# Sequence changes in a nanobody directed at a GreA/GreB C-terminal domain protein

The nanobody covers a surface of strands, loops and helical segments on a transcription elongation factor GreA/GreB C-terminal domain-containing protein from an unclassified Bacteriovorax. Hydrophobic side chains lie there among polar and charged groups. All structures and changes in binding described here are computed, not measured.

Target sequence: MDKSLIIDKIVQGIDTEVTMAGDEATKGALLSEKDMYEEISLDDKSGKVQIGSVVRLNYNGKINTYFLAPSGMGNIMKVGNEAVVVISVFSTLGDAILQSEKGDEVVIDMRGQERKYLVEEII

Starting nanobody sequence: EVQLVESGGGLVQPGGSLRLSCAASDYTPSINPMGWYRQAPGKGREFVAAISSLGLTRYADSVKGRFTISRDNSKNTVYLQMNSLRAEDTAVYYCAAYGLLGGVADYWGQGTQVTVSS

Folding the sequences together gives this model.
């Protein structure tokens, strides 16, 4: 999984939206978002989930791949033959996995319903 | 059901300060992310600030250095301290809770009006 490719694709999408923006406030917000992606460090060696991590989570036996981003709306992008869900560090799931390590069980309580995710891999 | 109640809005002169509060139920800010958004007349809602459960904060560029998001875990309350207010800050301010995957915040309060005028 090439993390720089994920960031490049997101930045290209933002650049396209900047060219299509109808007002300066929208353009300014998009450029601010772009800066957040360009500031992501790709050489973190902590072994912990950080902004910029690609994380494989197991939920009820199904493994999905997530990219932890400074923004994001749960949109799915295709990287090679793999679907990657882009989630915000400010999402409930993204917030819960931040700083977790491989093998950790992350428990989220959503309106009284527990969801348990196993951190299978951090890339 | 997540319920969010904003308070602390009002009329203030340019250069003044206000502190907004957001009381949350069925959504614990100390272990969940929260955000503030605003909507001026005739415009869409725009991001203002967010705070993560670990204390990570993010601000819109237009408010950096003037606004501070914080929380009080003992009261399940998130705050927005707004200093050096300008006429362009006039808007309805909304407290928001984020969904599972992020994106558009899924739960909103009813809003509190902030008016900055001489």
């Amino acid at each position: 999984m090439d993390k720089s490719l994920i960031i490049d694709k997101i930045v290209q999408g933002i650049d396209t939206e900047v060219t299509m923006a109808g007002d300066e406030a929208t353009k300014g917000a998009l450029l601010s978002e772009k800066d957040m992606y360009e500031e992501i460090s790709l050489d973190d060696k902590s072994g912990k989930v950080q902004i910029g991590s690609v994380v494989r989570l197991n939920y009820n036996g199904k493994i999905n791949t997530y990219f932890l981003a400074p923004s994001g709306m749960g949109n799915i992008m295709k990287v090679g033959n793999e679907a990657v869900v882009v989630i915000s560090v400010f999402s409930t799931l993204g917030d819960a996995i931040l700083q977790s390590e491989k093998g950790d069980e992350v428990v989220i309580d959503m309106r009284g319903q527990e969801r348990k995710y196993l951190v299978e891999e951090i890339i | 059901e997540v319920q969010l109640v904003e308070s602390g809005g009002g009329l203030v002169q340019p250069g003044g300060s206000l502190r907004l509060s957001c009381a949350a139920s069925d959504y614990t800010p100390s272990i969940n992310p929260m955000g503030w958004y605003r909507q001026a007349p005739g415009k869409g809602r725009e991001f203002v600030a967010a705070i993560s459960s670990l204390g990570l904060t993010r601000y819109a560029d237009s408010v950096k250095g003037r606004f501070t998001i914080s929380r009080d875990n003992s009261k399940n309350t998130v705050y927005l301290q707004m200093n050096s207010l300008r006429a362009e800050d006039t808007a309805v301010y909304y407290c928001a809770a984020y969904g599972l995957l992020g994106g558009v915040a899924d739960y909103w309060g009813q809003g509190t009006q902030v008016t900055v005028s001489s």

Numbering is sequential along each chain and follows no antibody scheme. Each step alters the parent sequence, meaning the best binder design so far, and is compared with it. Changes are carried forward only where stated.

## Step 1: R58W

The binder's CDR2 residue R58, which lies against target M36 and F90, becomes tryptophan. The predicted outcome is a large decline in binding. The variant has no reliable placement on the target, perhaps because a rigid indole cannot follow the path of the flexible arginine.

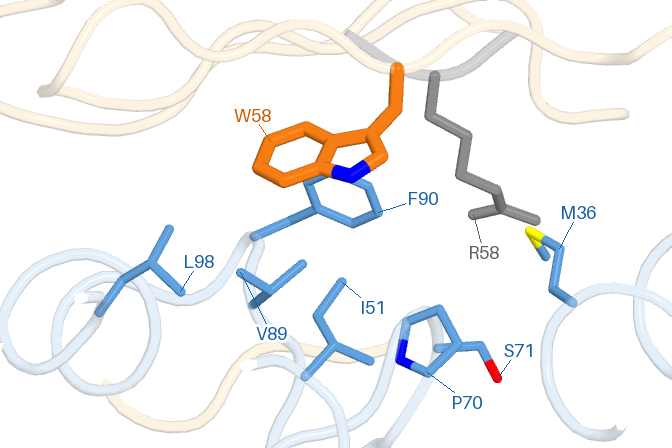
R58W beside target M36, P70 and F90, with the old side chain gray, the new one orange and target residues blue. Each close-up shows one of several predicted models, with close polar atoms joined by dashes; a bond that most other predictions lack is treated as absent in the text.

## Step 2: P33R, L101A and G102P

In the binder, P33 of CDR1 contacts target F90, S91 and D95. In CDR3, L101 contacts target G74 and I87, while G102 grazes G72, M73 and S91. With P33R, L101A and G102P, the design is likely a much poorer binder. No dependable complex emerges. Crowding at 33, lost hydrophobic surface at 101 or a stiffened loop could each contribute.

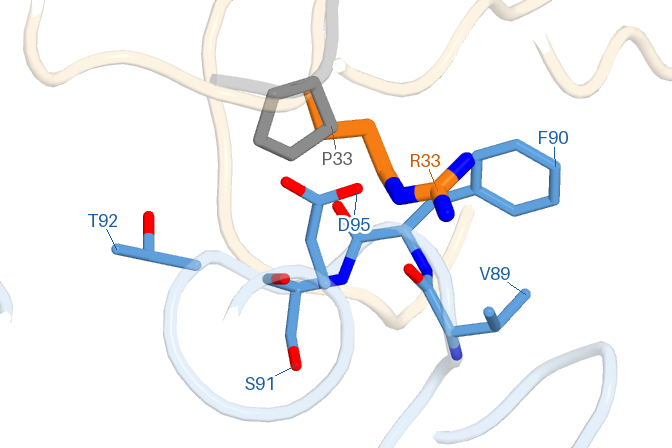
P33R near target F90, S91 and D95, with the variant superposed on the earlier pose.

## Step 3: I31Y and S52Y

Binder I31 only brushes target D95, and binder S52 rests on F90. The I31Y/S52Y variant is predicted to engage the target far less strongly than the parent. Its position is uncertain. Tyrosine may be too large at 52, although the changes are not separated.

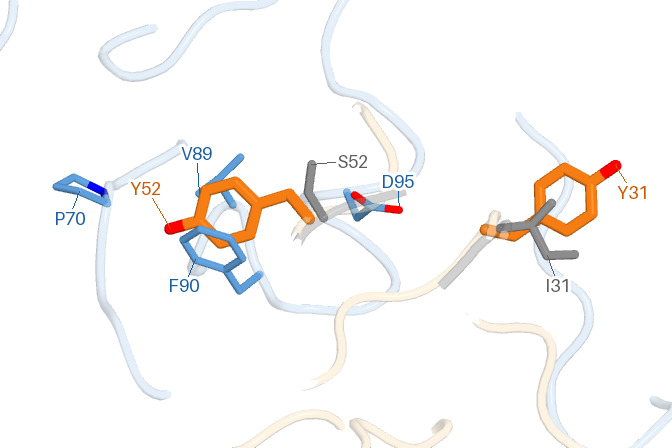
S52Y and I31Y near target V89, F90 and D95, with the variant superposed on the earlier pose.

## Step 4: T57S

Binder T57, in slight contact with target F90, is changed to serine. The computed outcome is a decline in binding. The model no longer settles on a bound arrangement, which so marginal a contact does not explain.

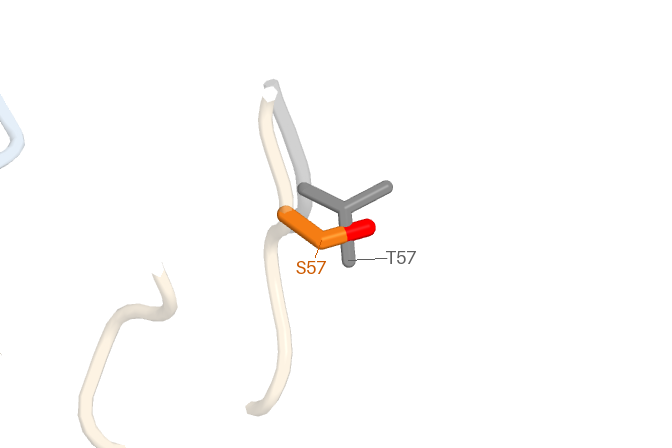
T57S, with no target residue close enough to be drawn.

## Step 5: S52T

S52T adds a methyl group to the binder serine resting on target F90. The result is likely a much better binder, and it becomes the parent sequence. T52 keeps F90 and also reaches target V89 and D95. The methyl probably fills a small gap while the hydroxyl preserves polarity beside the aspartate.

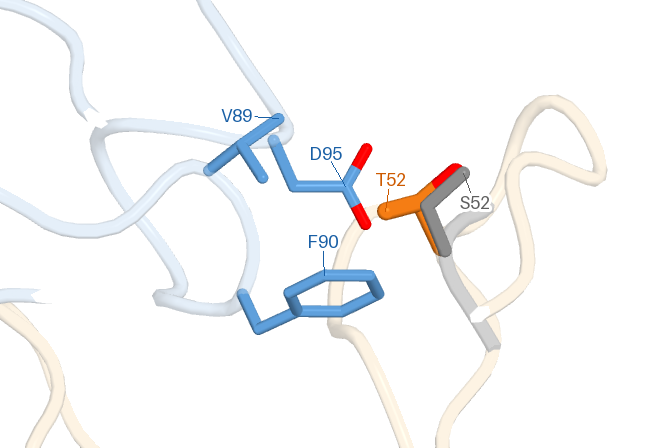
S52T with target V89, F90 and D95.

## Step 6: P33F and G99L

Binder P33 lies against target F90, S91 and D95, and binder G99 hydrogen-bonds through its backbone to T92. The P33F/G99L variant is expected to engage the target much less strongly. It cannot be placed with confidence, suggesting that at least one of these closely apposed positions lacks room for its larger residue.

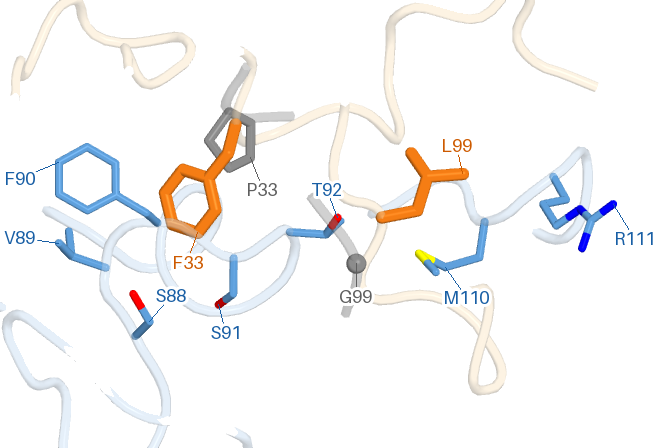
P33F and G99L near target F90, S91 and T92, with the variant superposed on the earlier pose.

## Step 7: L54V and G99R

L54V shortens a binder side chain touching target Q99, and G99R replaces the glycine bonded to target T92. The predicted outcome is a large decline. V54 touches target L98 instead, and R99 retains the backbone bonds. However, binder L56, R58 and Y98 lose target V89, M36 and F90, respectively, which suggests a shift across the interface.

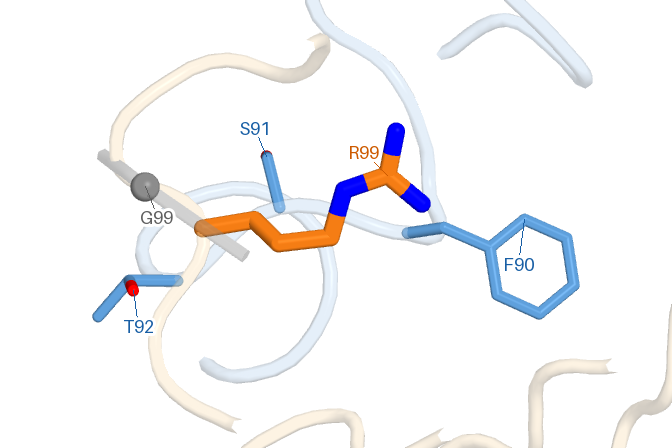
G99R with target F90, S91 and T92.

## Step 8: L54H and L100Y

Binder L54 touches target Q99, while binder L100 contacts M110 and hydrogen-bonds through its backbone to S91 and L93. L54H with L100Y likely gives a better binder, and both enter the parent sequence.

H54 lies against target L98 and Q99 and bonds to the L98 backbone. Y100 gives up the S91 bond but keeps L93 and M110, adds contact with T92 and D109, and bonds to the backbones of D109 and R111. Binder L101 also gains target L93. Either polar ring may help by combining packing with hydrogen bonding.

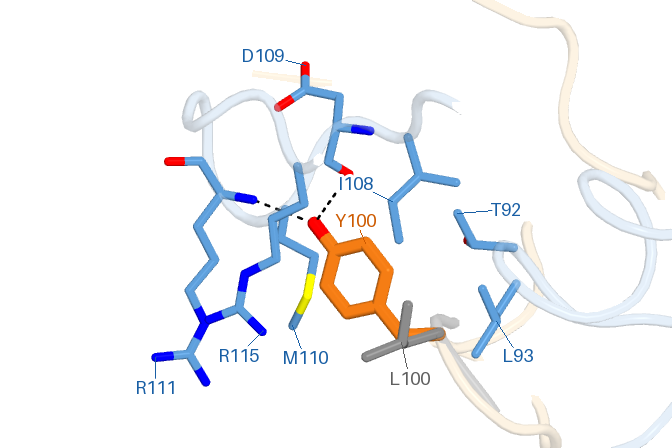
L100Y with target T92, L93, D109, M110 and R111.

## Step 9: N32G and G99E

Binder N32 grazes target T92 and D95, and binder G99 pairs with the T92 backbone. The N32G/G99E variant is predicted to engage the target far less strongly. G32 grazes only D95. E99 reaches target M110 and R111 but brings its negative charge near D109. Binder Y100 loses its bond to target L93, and binder T52 and L101 lose D95 and G74. Repulsion and loop displacement are plausible causes.

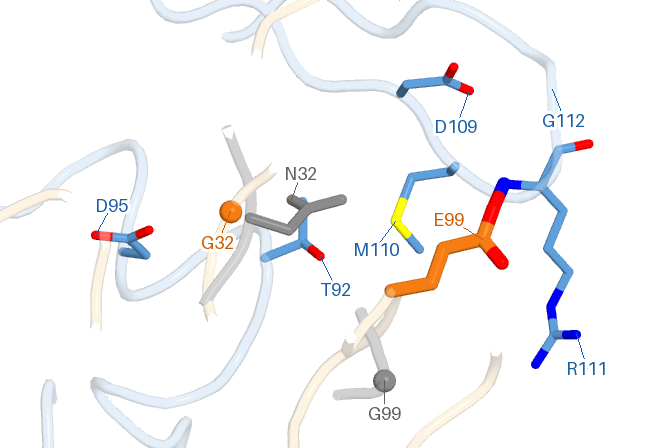
G99E and N32G with target T92, D95, D109, M110 and R111.

## Step 10: L101F

Binder L101, which contacts target G74, I87 and L93 and pairs with the S88 backbone, becomes phenylalanine. The modelled outcome is a decline in binding. Of those partners F101 keeps only G74, so the ring appears to seat poorly in this version of the loop.

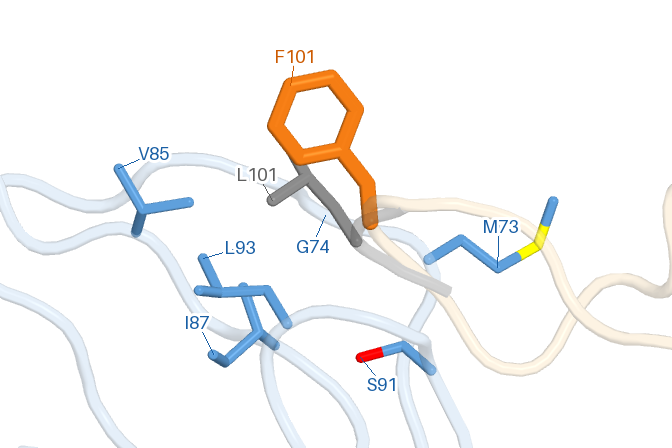
L101F with target G74, I87 and L93.

## Step 11: I31T, Y100L and L101F

Binder I31 has no persistent target contact, Y100 spans target T92, L93 and D109 to R111, and L101 meets G74, I87, S88 and L93. I31T, Y100L and L101F together likely make a better binder, which becomes the parent sequence.

T31 remains away from the target. L100 gives up the bonds to target D109 and R111 but recovers the one to S91. F101 now keeps all the partners of the leucine and adds target Y66. The contrast with step 10 suggests that the ring fits when its neighbour is the smaller leucine, although a contribution from I31T cannot be excluded.

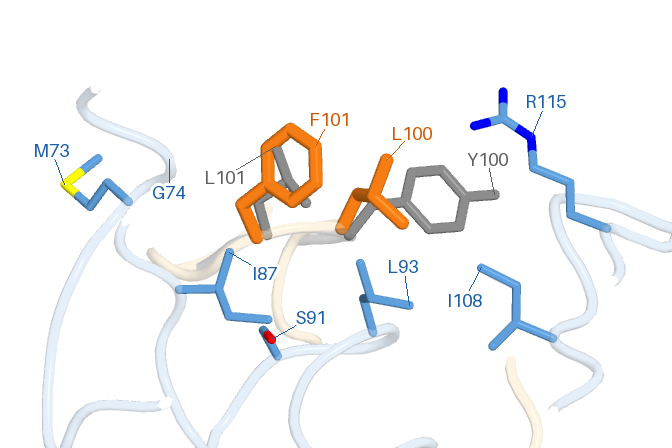
L101F and Y100L with target G74, I87, S91 and L93.

## Step 12: S53N, R58I and L100Y

Binder S53 hydrogen-bonds to target D95, R58 contacts M36, F90 and the P70 backbone, and L100 meets S91, L93 and M110. The S53N/R58I/L100Y variant is expected to engage the target much less strongly. No trustworthy complex is obtained. It restores the Y100/F101 pairing of step 10, but either CDR2 change could also be responsible.

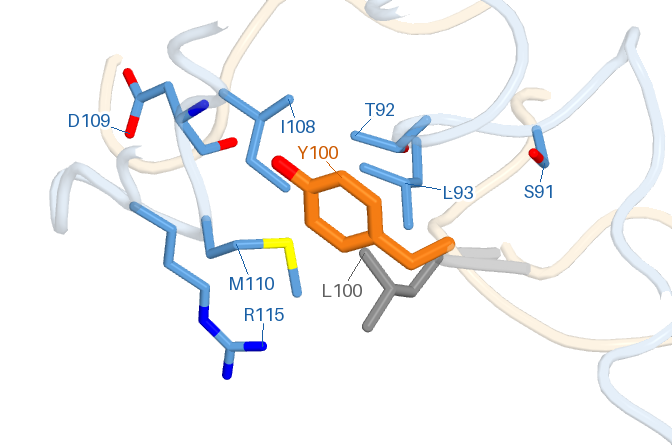
L100Y near target S91, L93 and M110, with the variant superposed on the earlier pose.

## Step 13: A50V, R58K and Y107F

The changes are A50V, at a binder residue touching target F90; R58K, at one spanning M36, P70 and F90; and Y107F, at one grazing R111. The predicted outcome is a decline. V50 and K58 both touch F90, and F107 lies against R111. Lysine, however, loses M36 and the P70 bond, and binder Y98 leaves F90. These losses may outweigh new contacts made by binder L56, G99 and G103.

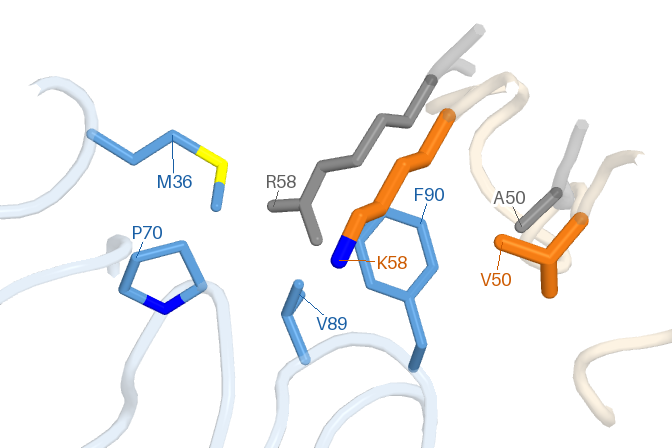
R58K and A50V with target M36, P70 and F90.

## Step 14: S53T and Y98S

Binder S53 bonds to target D95, and binder Y98 rests against F90. S53T with Y98S likely yields a much poorer binder. T53 preserves the D95 bonds, and S98 bonds to the F90 backbone and to T92. These polar contacts probably cannot replace the aromatic packing, though S53T may share the cost. Binder T52 and L56 also lose target D95 and V89.

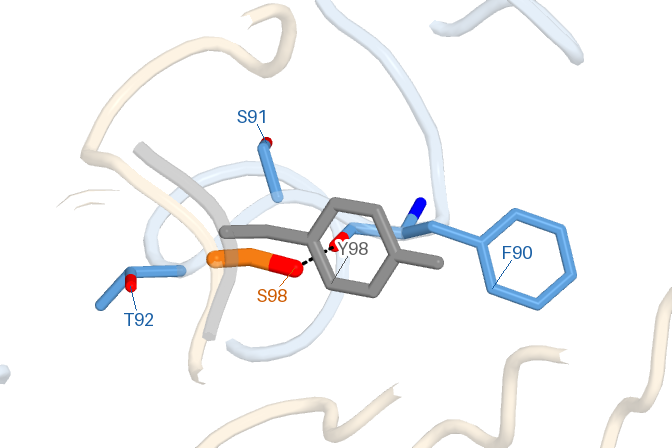
Y98S with target F90, S91 and T92.

## Step 15: I51Y, T52N and G103H

Binder I51 grazes target F90, T52 contacts F90 and D95, and G103 skims G72 and M73. The I51Y/T52N/G103H variant is predicted to engage the target far less strongly. Y51 stays peripheral, N52 adds a bond to the target V89 backbone, and H103 bonds to G72 and touches M73. These gains do not explain the result, but binder Y98 again loses F90.

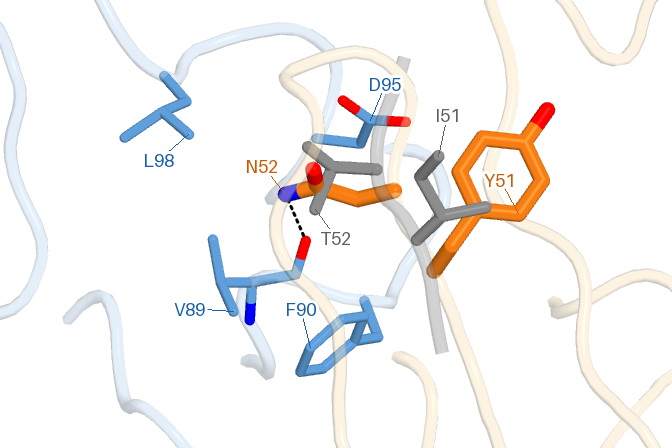
T52N and I51Y with target V89, F90 and D95.

## Step 16: Y27D, Y98I and F101L

Y27D alters a binder residue without lasting target contact, Y98I one resting on F90, and F101L one spanning Y66, G74, I87, S88 and L93. The computed outcome is a large decline. D27 stays clear of the target, I98 bonds to T92 but misses F90, and L101 keeps only G74 and I87. Binder H54 also loses its L98 bond and Q99 contact. Removing both interface rings is a plausible cause.

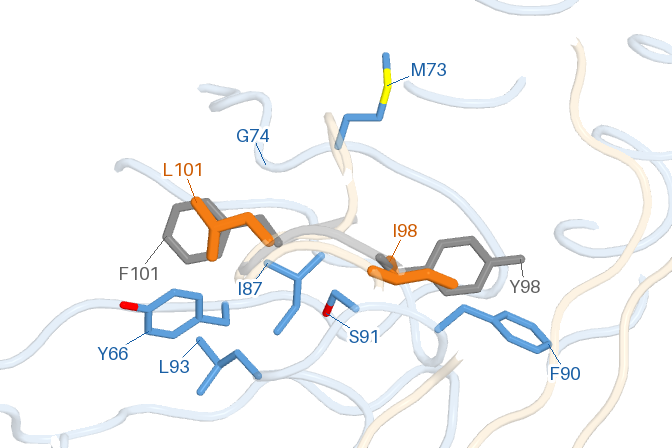
F101L and Y98I with target Y66, G74, I87, F90 and L93.

## Step 17: A50M, L56F and Y98W

Binder A50 and Y98 flank target F90, and binder L56 touches V89. With A50M, L56F and Y98W, the design is likely a much poorer binder. Its placement is unresolved, possibly because enlarging all three overfills the space around F90.

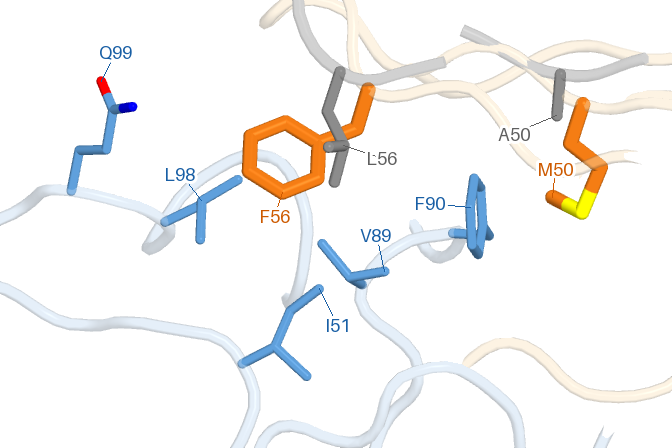
L56F and A50M near target V89, F90 and L98, with the variant superposed on the earlier pose.

## Step 18: G102I

Binder G102 passes lightly over target G72, M73, S88, F90 and S91. The G102I variant is predicted to engage the target much less strongly. I102 contacts target M73 and G74, while binder F101 loses G74. The branched side chain probably displaces its neighbour or restricts a turn that glycine permits.

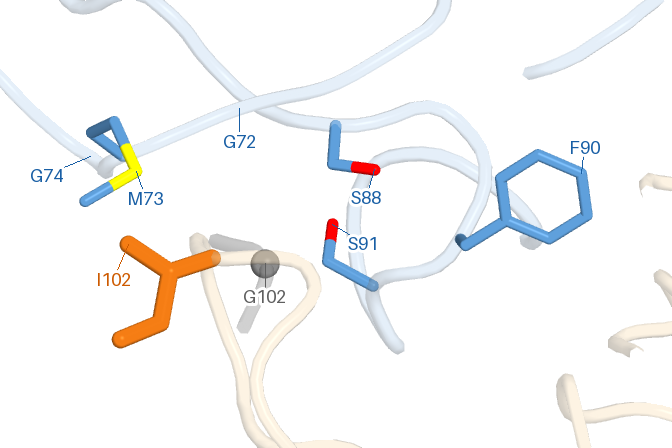
G102I with target G72, M73, G74 and S91.

## Final design and target preferences

The best design is that of step 11. It differs from the start by I31T, S52T, L54H and L101F, has a confidently modelled interface and is predicted to bind much better.

Final nanobody sequence: EVQLVESGGGLVQPGGSLRLSCAASDYTPSTNPMGWYRQAPGKGREFVAAITSHGLTRYADSVKGRFTISRDNSKNTVYLQMNSLRAEDTAVYYCAAYGLFGGVADYWGQGTQVTVSS

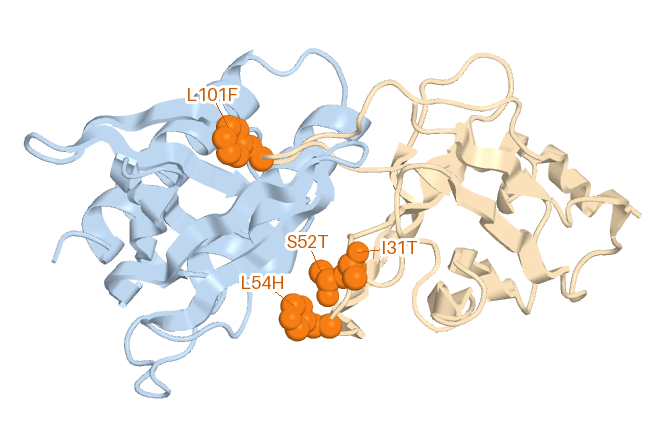
The final complex, with the target pale blue, the binder pale orange and side chains that differ from the start as orange spheres.

The predictions favor a close enclosure of target F90 by binder P33, A50, T52, R58 and Y98, with L56 on neighbouring V89. Threonine at 52 is the only gain isolated by a single change. Arginine at 58 also reaches target M36 and P70, and every variant replacing it or Y98 fares worse. Target D95 is suited by hydrogen-bonding partners, binder S53 and H54, with the histidine extending to L98 and Q99.

In CDR3, the predictions favor backbone pairing of binder G99, L100 and F101 with target T92, L93 and S88, respectively. Phenylalanine at 101 covers the largely hydrophobic patch of target Y66, G74, I87 and L93, but is favored only in the design that also carries L100 and T31.

They disfavor added bulk around target F90, side chains at binder G99 or G102, an acidic group near target D109, and trimming binder T57 to serine. Much of this evidence comes from combined changes, but it suggests that new contacts seldom compensate for disturbed packing around F90 or along CDR3.